The target is a protein annotated as containing a nucleotide modification associated domain. The site is mostly helical, with a hydrophobic stretch beside a cluster of charged side chains, and the binder is a 69-residue minibinder of three helices.

Target sequence: MDKINAEAMQKVYDENFQTFLKKNADYGSSFEESLEQFGEVAGIVRISDKYQRLVNLTKNKNQVLESKSDTLKDMANYCLMLAVWLEGKNG

Starting binder: SRELRRRIEELERRDPEAFAAFERFLIDFSIAFSAANPSVPLSGAENAELNRLQIQQAERFLREWEARQ

The two are predicted to dock like this:
């Protein structure tokens, strides 16, 4: 039985979409404000920061697997939000 | 502000090496901030504070670069 399957992937996509909706509803999207100020660099900065956190968690054998999964999901949302911003050619 | 964005775009166009340094500086700052604030994802308040601090750091970097132009 494959652990990476359509149901598991759909669950993560649904969870990440809810996280996105919550962030926008609560604080007016600080990330979009950052994109307004910095352009694409704001996205690269957030993605790079999540990547480095993952690297640090991998070096620490005692880190909980859930922490790595959370970091990856957070990074994925930043990647998607940056992609949306770039396709909209906002400025 | 739109002026900050314009200044960053000018840096990238005119001085790609300085732009790479600028990008590295902001990345390093974000990493340090995230290490001090381990929430995943960061709260809205933490995100707003990071944005505010990054604006201050960016303005300092740009002023120094612009003084050399």
């Amino acid at each position: 039985m494959d652990k990476i399957n359509a149901e598991a992937m759909q669950k993560v996509y649904d969870e990440n979409f809810q996280t996105f909706l919550k962030k926008n509803a609560d604080y007016g999207s600080s990330f979009e404000e950052s994109l307004e100020q910095f352009g694409e660099v704001a996205g690269i900065v957030r993605i790079s920061d999540k990547y480095q956190r993952l690297v640090n968690l991998t070096k620490n054998k005692n880190q909980v697997l859930e922490s790595k999964s959370d970091t990856l999901k957070d990074m994925a949302n930043y990647c998607l939000m940056l992609a949306v911003w770039l396709e909209g050619k906002n400025g | 502000s739109r002026e900050l964005r314009r200044r960053i775009e000018e840096l990238e166009r005119r001085d790609p090496e300085a732009f790479a340094a600028f990008e590295r500086f902001l990345i390093d700052f974000s990493i340090a901030f995230s290490a001090a604030n381990p929430s995943v994802p960061l709260s809205g308040a933490e995100n707003a504070e990071l944005n505010r601090l990054q604006i201050q750091q960016a303005e300092r970097f740009l002023r120094e670069w612009e003084a050399r132009q």

At the outset, all three binder helices meet the target's Phe38, and helix 2 continues along the target's Val41, Val45 and Asp49. Each variant is compared with the parent, the best design up to that point. All structures and outcomes here are a structural model's predictions, plausible but unconfirmed by measurement.

Q: Is the Ala35 to Glu variant predicted to bind more strongly than the starting design?

A: Yes, much more strongly, and it becomes the parent. Ala35, on binder helix 2, has no stable contact with the target, and Glu only grazes the target's Asn56. The binder's Ser1 also settles against the target's Gln37. These small changes do not explain so large a gain.

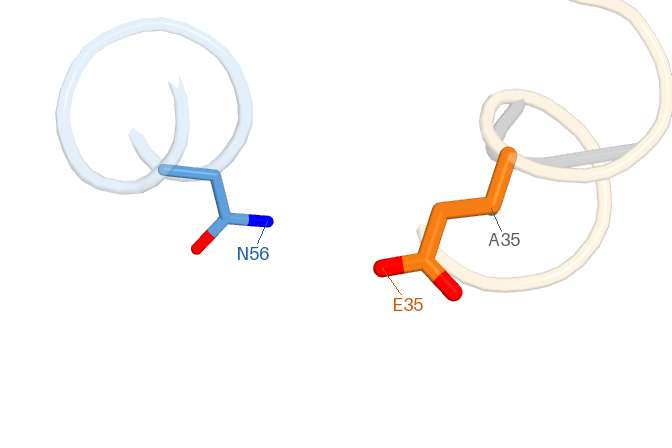
Ala35 to Glu near the target's Asn56, with the old side chain gray, the new one orange and target residues blue. Each close-up shows one of several predicted models, with close polar atoms joined by dashes; only those that persist from model to model count as bonds in the text.

Q: Does Ala58 to Thr retain, exceed or fall short of the parent's predicted binding?

A: It falls far short. Ala58, on binder helix 3, rests against the target's Phe38, and with Thr the binder can no longer be placed reliably. The likely reason is that a methyl group fits this space and a larger, more polar side chain does not.

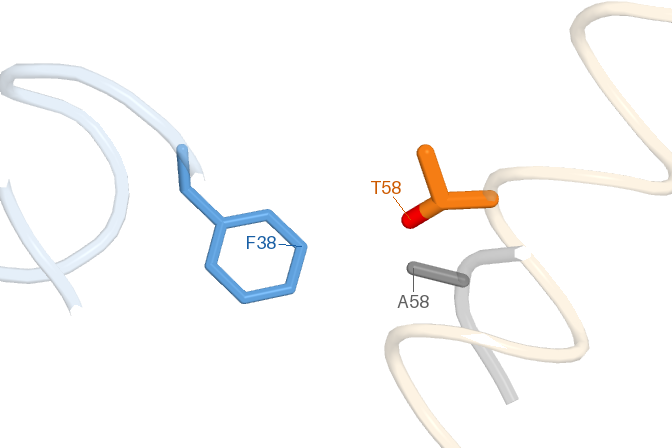
Ala58 to Thr beside the target's Phe38.

Q: Suppose we combine Ile27 to Gln, Ser30 to Leu and Gln54 to Phe. Is it worth it?

A: Probably not; binding is predicted to fall sharply. In the parent, helix 2 sets Ile27 against the target's Val45 and Ser48, and the binder's Ser30 hydrogen-bonds to the target's Asp49. Gln54, on helix 3, brushes the target's Phe38 and Val45. The variant has no dependable pose. Putting a polar group on a hydrophobic patch and a hydrophobic one beside a carboxylate could both hurt, but we cannot divide the blame.

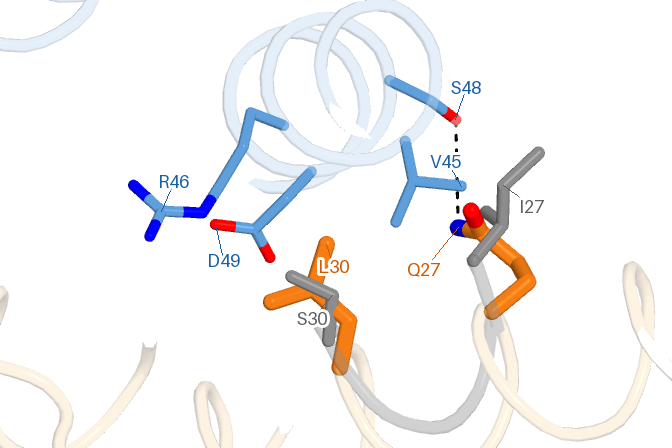
Ser30 to Leu and Ile27 to Gln, with the target's Val45, Arg46, Ser48 and Asp49.

Q: What is the verdict on Ile27 to Gln alone?

A: Detrimental to predicted binding. Gln keeps the contact with the target's Ser48 but loses Val45, which presumably prefers a hydrocarbon neighbor. The binder's Phe19 also comes off the target's Val41, and its Arg5 loses a backbone hydrogen bond to the target's Gln37. The drop is smaller than for the triple variant, so the other substitutions probably added to that loss.

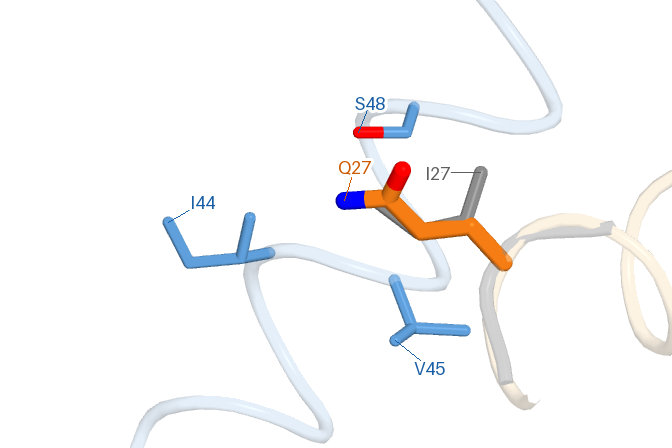
Ile27 to Gln, with the target's Ile44, Val45 and Ser48.

Q: Is predicted binding gained or reduced with Gln54 to Val?

A: Greatly reduced. The binder's Gln54 only skims the target's Phe38 and Val45, yet Val leaves the pose uncertain. Val is shorter, cannot hydrogen-bond through its side chain and is less suited to a helix. Any of these could matter, and the light contacts do not tell us which.

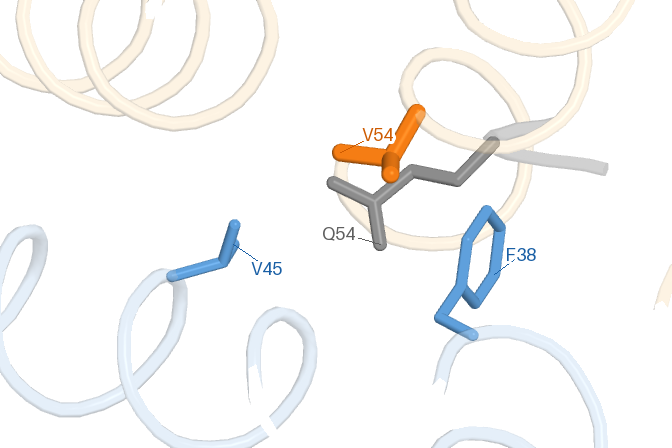
Gln54 to Val near the target's Phe38 and Val45.

Q: Is the Phe19 to Tyr variant expected to be a stronger binder than the parent?

A: No, about equivalent, so Phe stays. On binder helix 2, Phe19 lies against the target's Val41, and Tyr touches it more lightly. The ring is preserved, and the added hydroxyl seems to be tolerated without contributing anything.

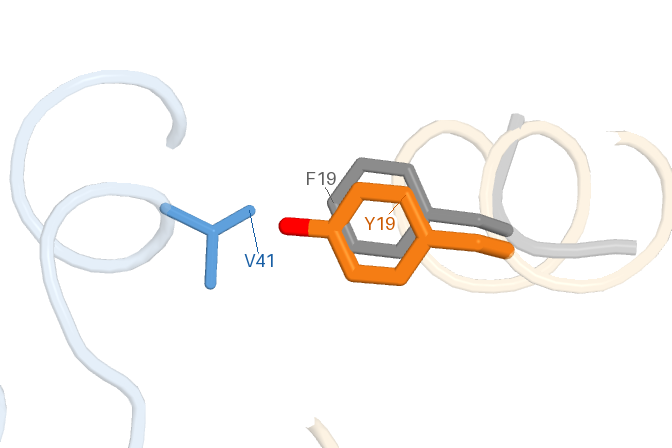
Phe19 to Tyr beside the target's Val41.

Q: Does Phe19 to Leu match, exceed or fall short of the parent in predicted binding?

A: It falls short. Leu has no lasting contact with the target's Val41. At the target's Gln37, the binder's Arg5 loses its backbone hydrogen bond, while its Ser1 trades packing for a hydrogen bond. Taken with Tyr, this suggests that position 19 needs the reach of an aromatic ring as well as hydrophobicity.

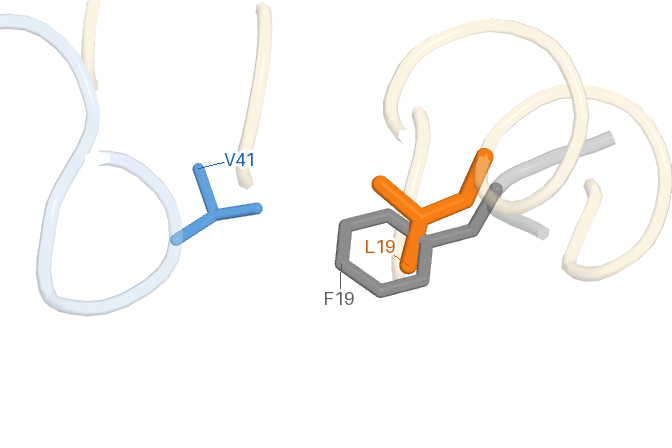
Phe19 to Leu beside the target's Val41.

Q: Consider Ser1 to Ala. Is it worth making?

A: Probably not; a large loss of binding is predicted. Ser1, at the binder's N-terminus, leans on the target's Gln37, and Ala does not. Elsewhere, the hydrogen bond to the target's Arg46 passes from the binder's Asn47 to its Ser30, and its Leu26 picks up the target's Val45. The interface seems to shift, though these exchanges hardly account for the size of the loss.

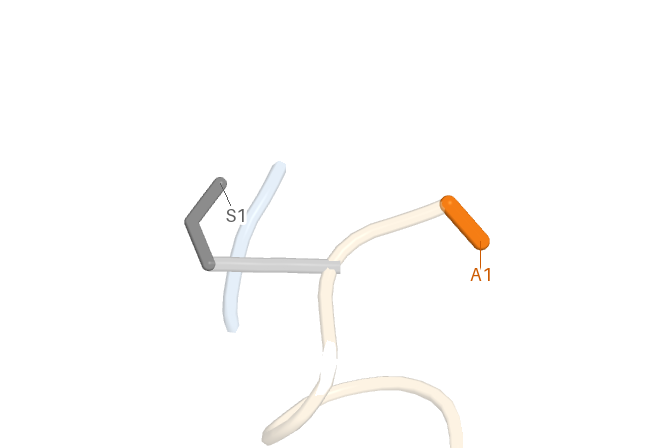
Ser1 to Ala, with the old binder laid onto the new pose and no target residue close enough to draw.

Q: And the verdict on Leu42 to Tyr?

A: Detrimental, by prediction. Leu42, in the binder loop between helices 2 and 3, grazes the target's Arg46. Tyr instead brushes the target's Asp49, Lys50 and Arg53. The binder's Ser34 and Asn37 gain hydrogen bonds to that Arg53, while its Ser1 leaves the target's Gln37. The larger ring may displace the loop, and the extra hydrogen bonds bring no net benefit.

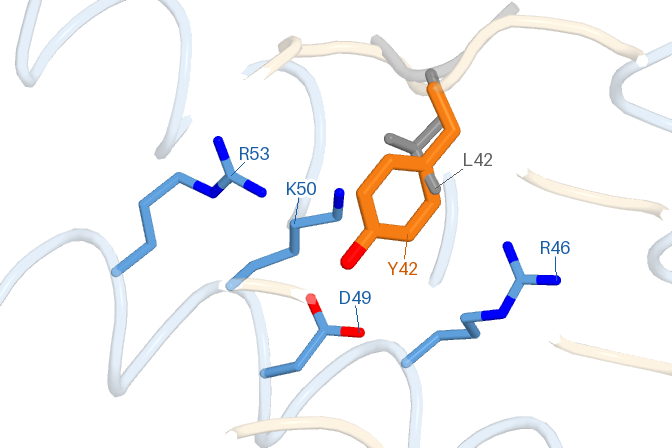
Leu42 to Tyr, with the target's Arg46, Asp49, Lys50 and Arg53.

Q: Do we expect binding to be gained or reduced with Leu50 to Tyr?

A: Gained, and this variant is the new parent. Both side chains, on binder helix 3, lie against the target's Arg46, but an aromatic face may suit arginine's flat, positive end better. The surroundings also tighten: the binder's Leu26 meets the target's Val45, its Asn51 hydrogen-bonds to the backbone of the target's Ser30, and its Gln54 hydrogen-bonds to the target's Ser34.

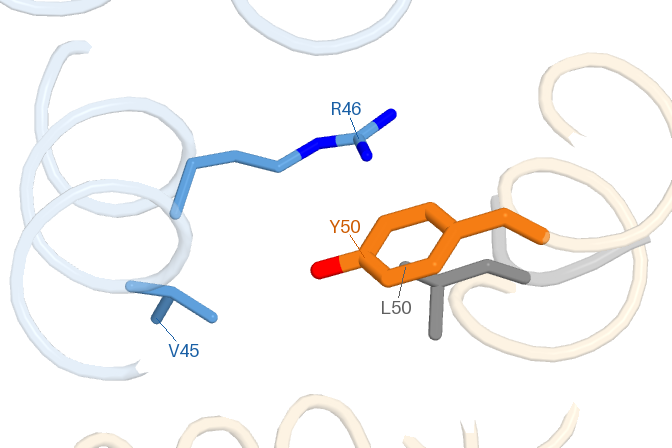
Leu50 to Tyr, with the target's Val45 and Arg46.

Q: Is the Ala58 to Glu variant a stronger binder than the parent in the model?

A: No, far weaker. Where the binder's Ala58 sat against the target's Phe38, Glu would bring both bulk and charge, and no reliable pose emerges. Thr had the same effect without a charge, so crowding or polarity is the likelier common cause.

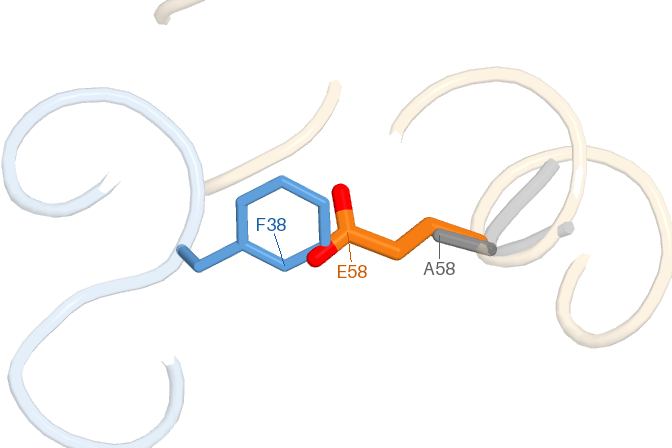
Ala58 to Glu at the target's Phe38, with the variant laid onto the earlier design's pose.

Q: With Ser34 to Asp and Asn47 to Glu together, does predicted binding hold level, exceed the parent's or fall short?

A: It exceeds the parent's, and both substitutions are carried forward. On binder helix 2, Ser34 hydrogen-bonded to the target's Asp49. Asp now forms salt bridges with the target's Arg46 and Lys50, although it sits close to the like charge of Asp49. On helix 3, Asn47 hydrogen-bonded to the target's Arg46, a role the binder's Ser30 takes up, while Glu makes a salt bridge with the target's Lys23 and a hydrogen bond to its Tyr78. Two acids plausibly complement this basic patch, but neither can be credited alone.

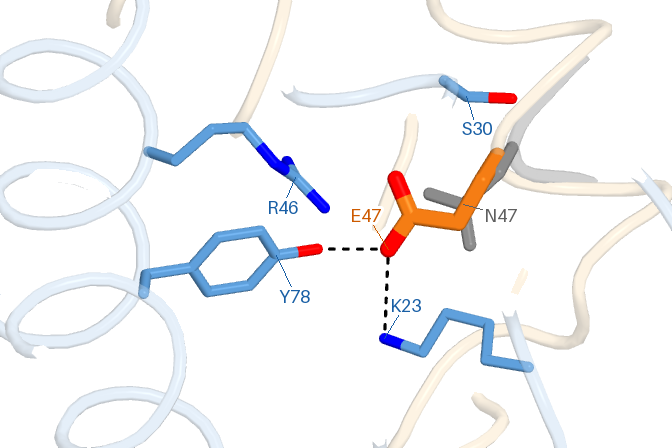
Asn47 to Glu, with the target's Lys23, Ser30, Arg46 and Tyr78.

Q: Is it worth pairing Arg5 to Tyr with Glu23 to Ile?

A: Not for binding; no real change is expected, and the parent stays. On binder helix 1, Tyr5 keeps the backbone hydrogen bond to the target's Gln37 and the contact with Gly39, adds Phe38, and removes a positive charge near the target's Lys89. On helix 2, Glu23 lay against the target's Val41, whereas Ile only skims Val41 and Val45. The binder's Ile55 also loses the target's Gln37. Gains and losses may cancel.

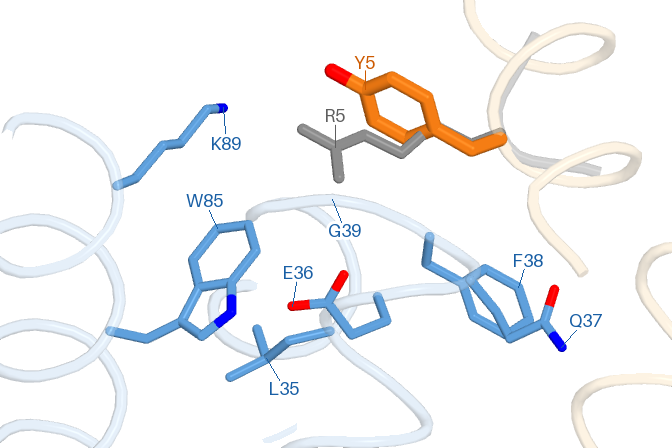
Arg5 to Tyr, with the target's Leu35 through Gly39, Trp85 and Lys89.

Q: What is the verdict on Arg5 to Tyr combined with Asn51 to Leu and Ile55 to Val?

A: Beneficial for predicted binding, and all three enter the parent. Tyr5 again removes the charge near the target's Lys89, and now covers its Gln37, Phe38 and Gly39. On binder helix 3, Leu51 fits against the target's Ser30, Glu33 and Ser34, which Asn only brushed. The smaller Val55 keeps the target's Phe38 and gives up Gln37. The target's Arg46 now pairs with the binder's Glu47, leaving its Asp34 and Ser30. Fuller packing is a reasonable explanation, though the credit belongs to the set.

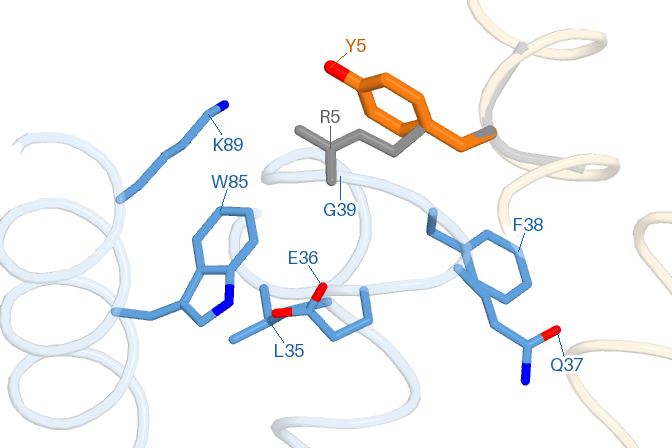
Arg5 to Tyr in the triple variant, with the target's Leu35 through Gly39, Trp85 and Lys89.

Q: Is predicted binding gained or reduced with Ile27 to Arg?

A: Reduced. Arg only grazes the target's Val45 and Ser48, where Ile sat snugly. The binder's Leu26 also loses Val45, and its Ile31 leaves the target's Asp49 and Gln52. New backbone hydrogen bonds from the binder's loop to the target's Arg53 and Lys23 do not compensate. As with Gln, a long polar side chain appears to loosen helix 2.

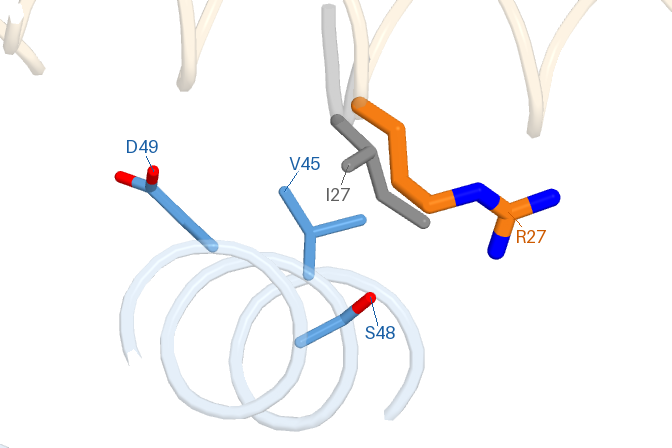
Ile27 to Arg, with the target's Val45, Ser48 and Asp49.

Q: Should the Leu42 to Pro variant bind more strongly than the parent?

A: No, it is predicted to be weaker. The binder's Leu42 lightly touches the target's Lys23 and Arg46. Pro gains a backbone hydrogen bond to Lys23, and the binder's Asp34 regains Arg46. However, the binder's Pro41 comes off Lys23, and its Ser30 loses the hydrogen bond to the target's Asp49. Like Tyr, Pro may disturb how the loop sits.

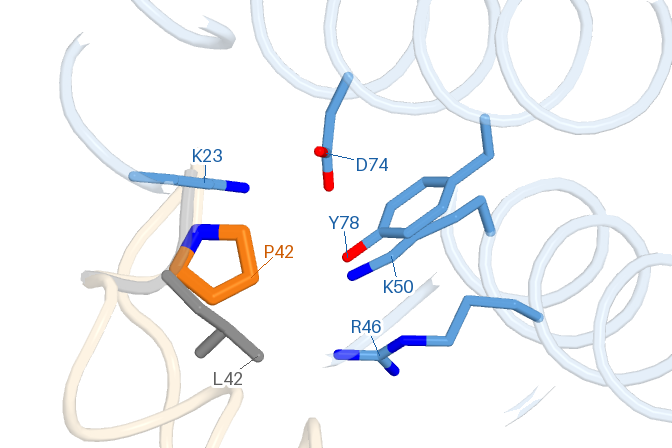
Leu42 to Pro, with the target's Lys23, Arg46, Lys50, Asp74 and Tyr78.

Q: Do Leu42 to Glu, Glu47 to Trp and Tyr50 to Glu together retain, exceed or fall short of the parent's predicted binding?

A: They fall far short. Glu42 merely grazes the target's Tyr27. Trp47 lies against the target's Tyr27, Ser30 and Arg46, but gives up the salt bridges to Lys23 and Arg46 and the hydrogen bond to Tyr78. Glu50 replaces ring packing on Arg46 with a salt bridge. The binder's Asp34 also loses the target's Lys50, and its Val40 leaves the target's Asp70 and Asp74. Breaking up the charge network probably hurts, although no single substitution is isolated.

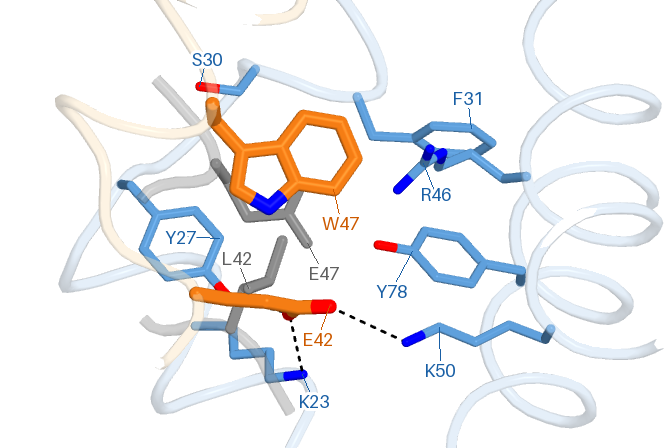
Glu47 to Trp and Leu42 to Glu, with the target's Lys23, Tyr27, Ser30, Phe31, Arg46, Lys50 and Tyr78.

Q: Would Glu66 to Arg be worthwhile?

A: Not for binding, which is expected to stay about the same, so Glu remains. Near the end of binder helix 3, neither side chain holds a contact with the target. That is presumably why even a charge reversal matters so little.

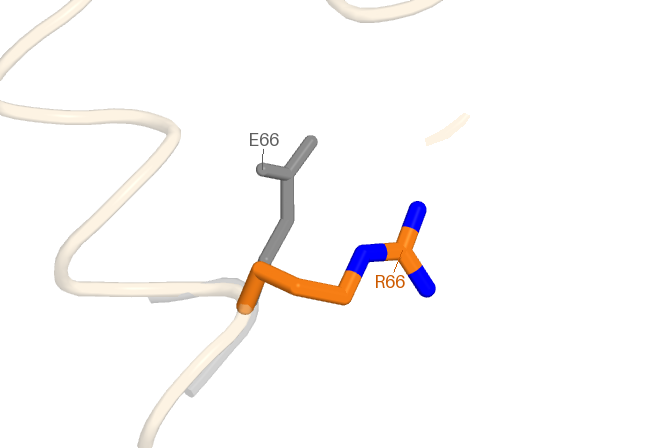
Glu66 to Arg, with no target residue close enough to draw.

Q: What verdict goes to Asp28 to Glu, Ile31 to Phe and Gln54 to Lys together?

A: Strongly detrimental to predicted binding. Binder position 28 stays clear of the target. Phe31 keeps the target's Gln52 but loses Asp49, while Lys54 preserves Gln's hydrogen bond to the target's Ser34 and its contact with Phe38. Although the loop gains contacts, the binder's Glu23, Leu26 and Ile27 lose the target's Val41, Val45 and Ser48, respectively. The bulky Phe might lever helix 2 away, but we cannot separate it from the other substitutions.

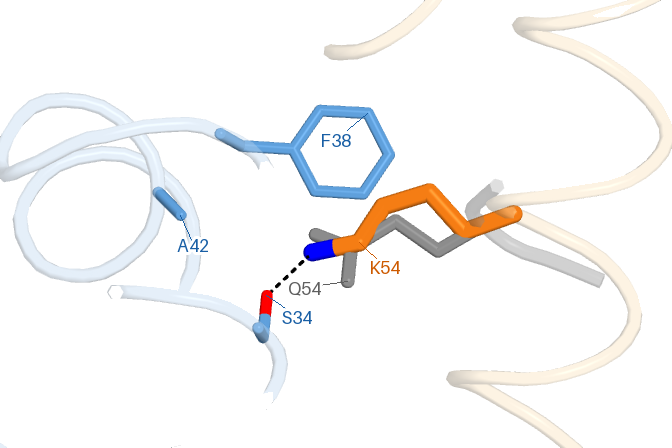
Gln54 to Lys, with the target's Ser34, Phe38 and Ala42.

The best design overall carries Arg5 to Tyr, Ser34 to Asp, Ala35 to Glu, Asn47 to Glu, Leu50 to Tyr, Asn51 to Leu and Ile55 to Val. It is predicted to bind far better than the starting design, with a confidently modelled interface.

Final binder: SRELYRRIEELERRDPEAFAAFERFLIDFSIAFDEANPSVPLSGAEEAEYLRLQVQQAERFLREWEARQ

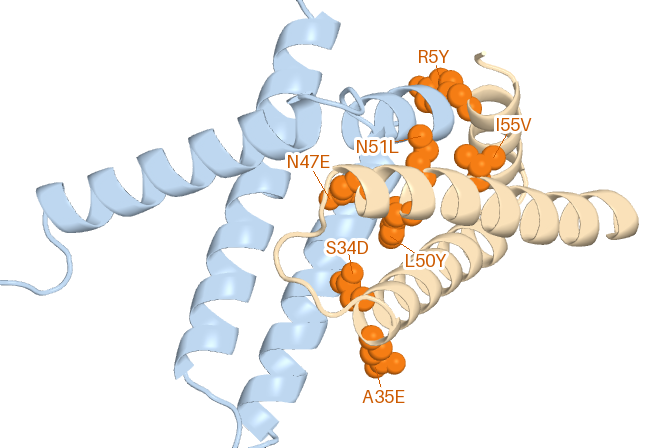
The final complex, with the target pale blue, the binder pale orange and side chains that differ from the start as orange spheres.

So what does this target want? The predictions favor a hydrophobic enclosure for its Phe38, built from the binder's Leu4, Tyr5, Ile8, Phe22, Leu26, Val55 and a small Ala58. They favor an aromatic ring at binder position 19 for the target's Val41, and Ile at 27 for its Val45 and Ser48. The binder's Ser30 and Ile31 meet the target's Asp49, while its Leu51 and Gln54 meet the target's Ser34.

At the target's basic patch of Lys23, Arg46 and Lys50, the predictions favor acids at binder positions 34 and 47, with Tyr50 against the arginine. They also favor Ser1, Glu35 and Leu42 in the binder, for reasons the contacts leave unclear. They argue against larger or polar side chains at 58, polar ones at 27, Val at 54, and Tyr or Pro at 42, and against buying new loop hydrogen bonds at the cost of helix 2's contacts.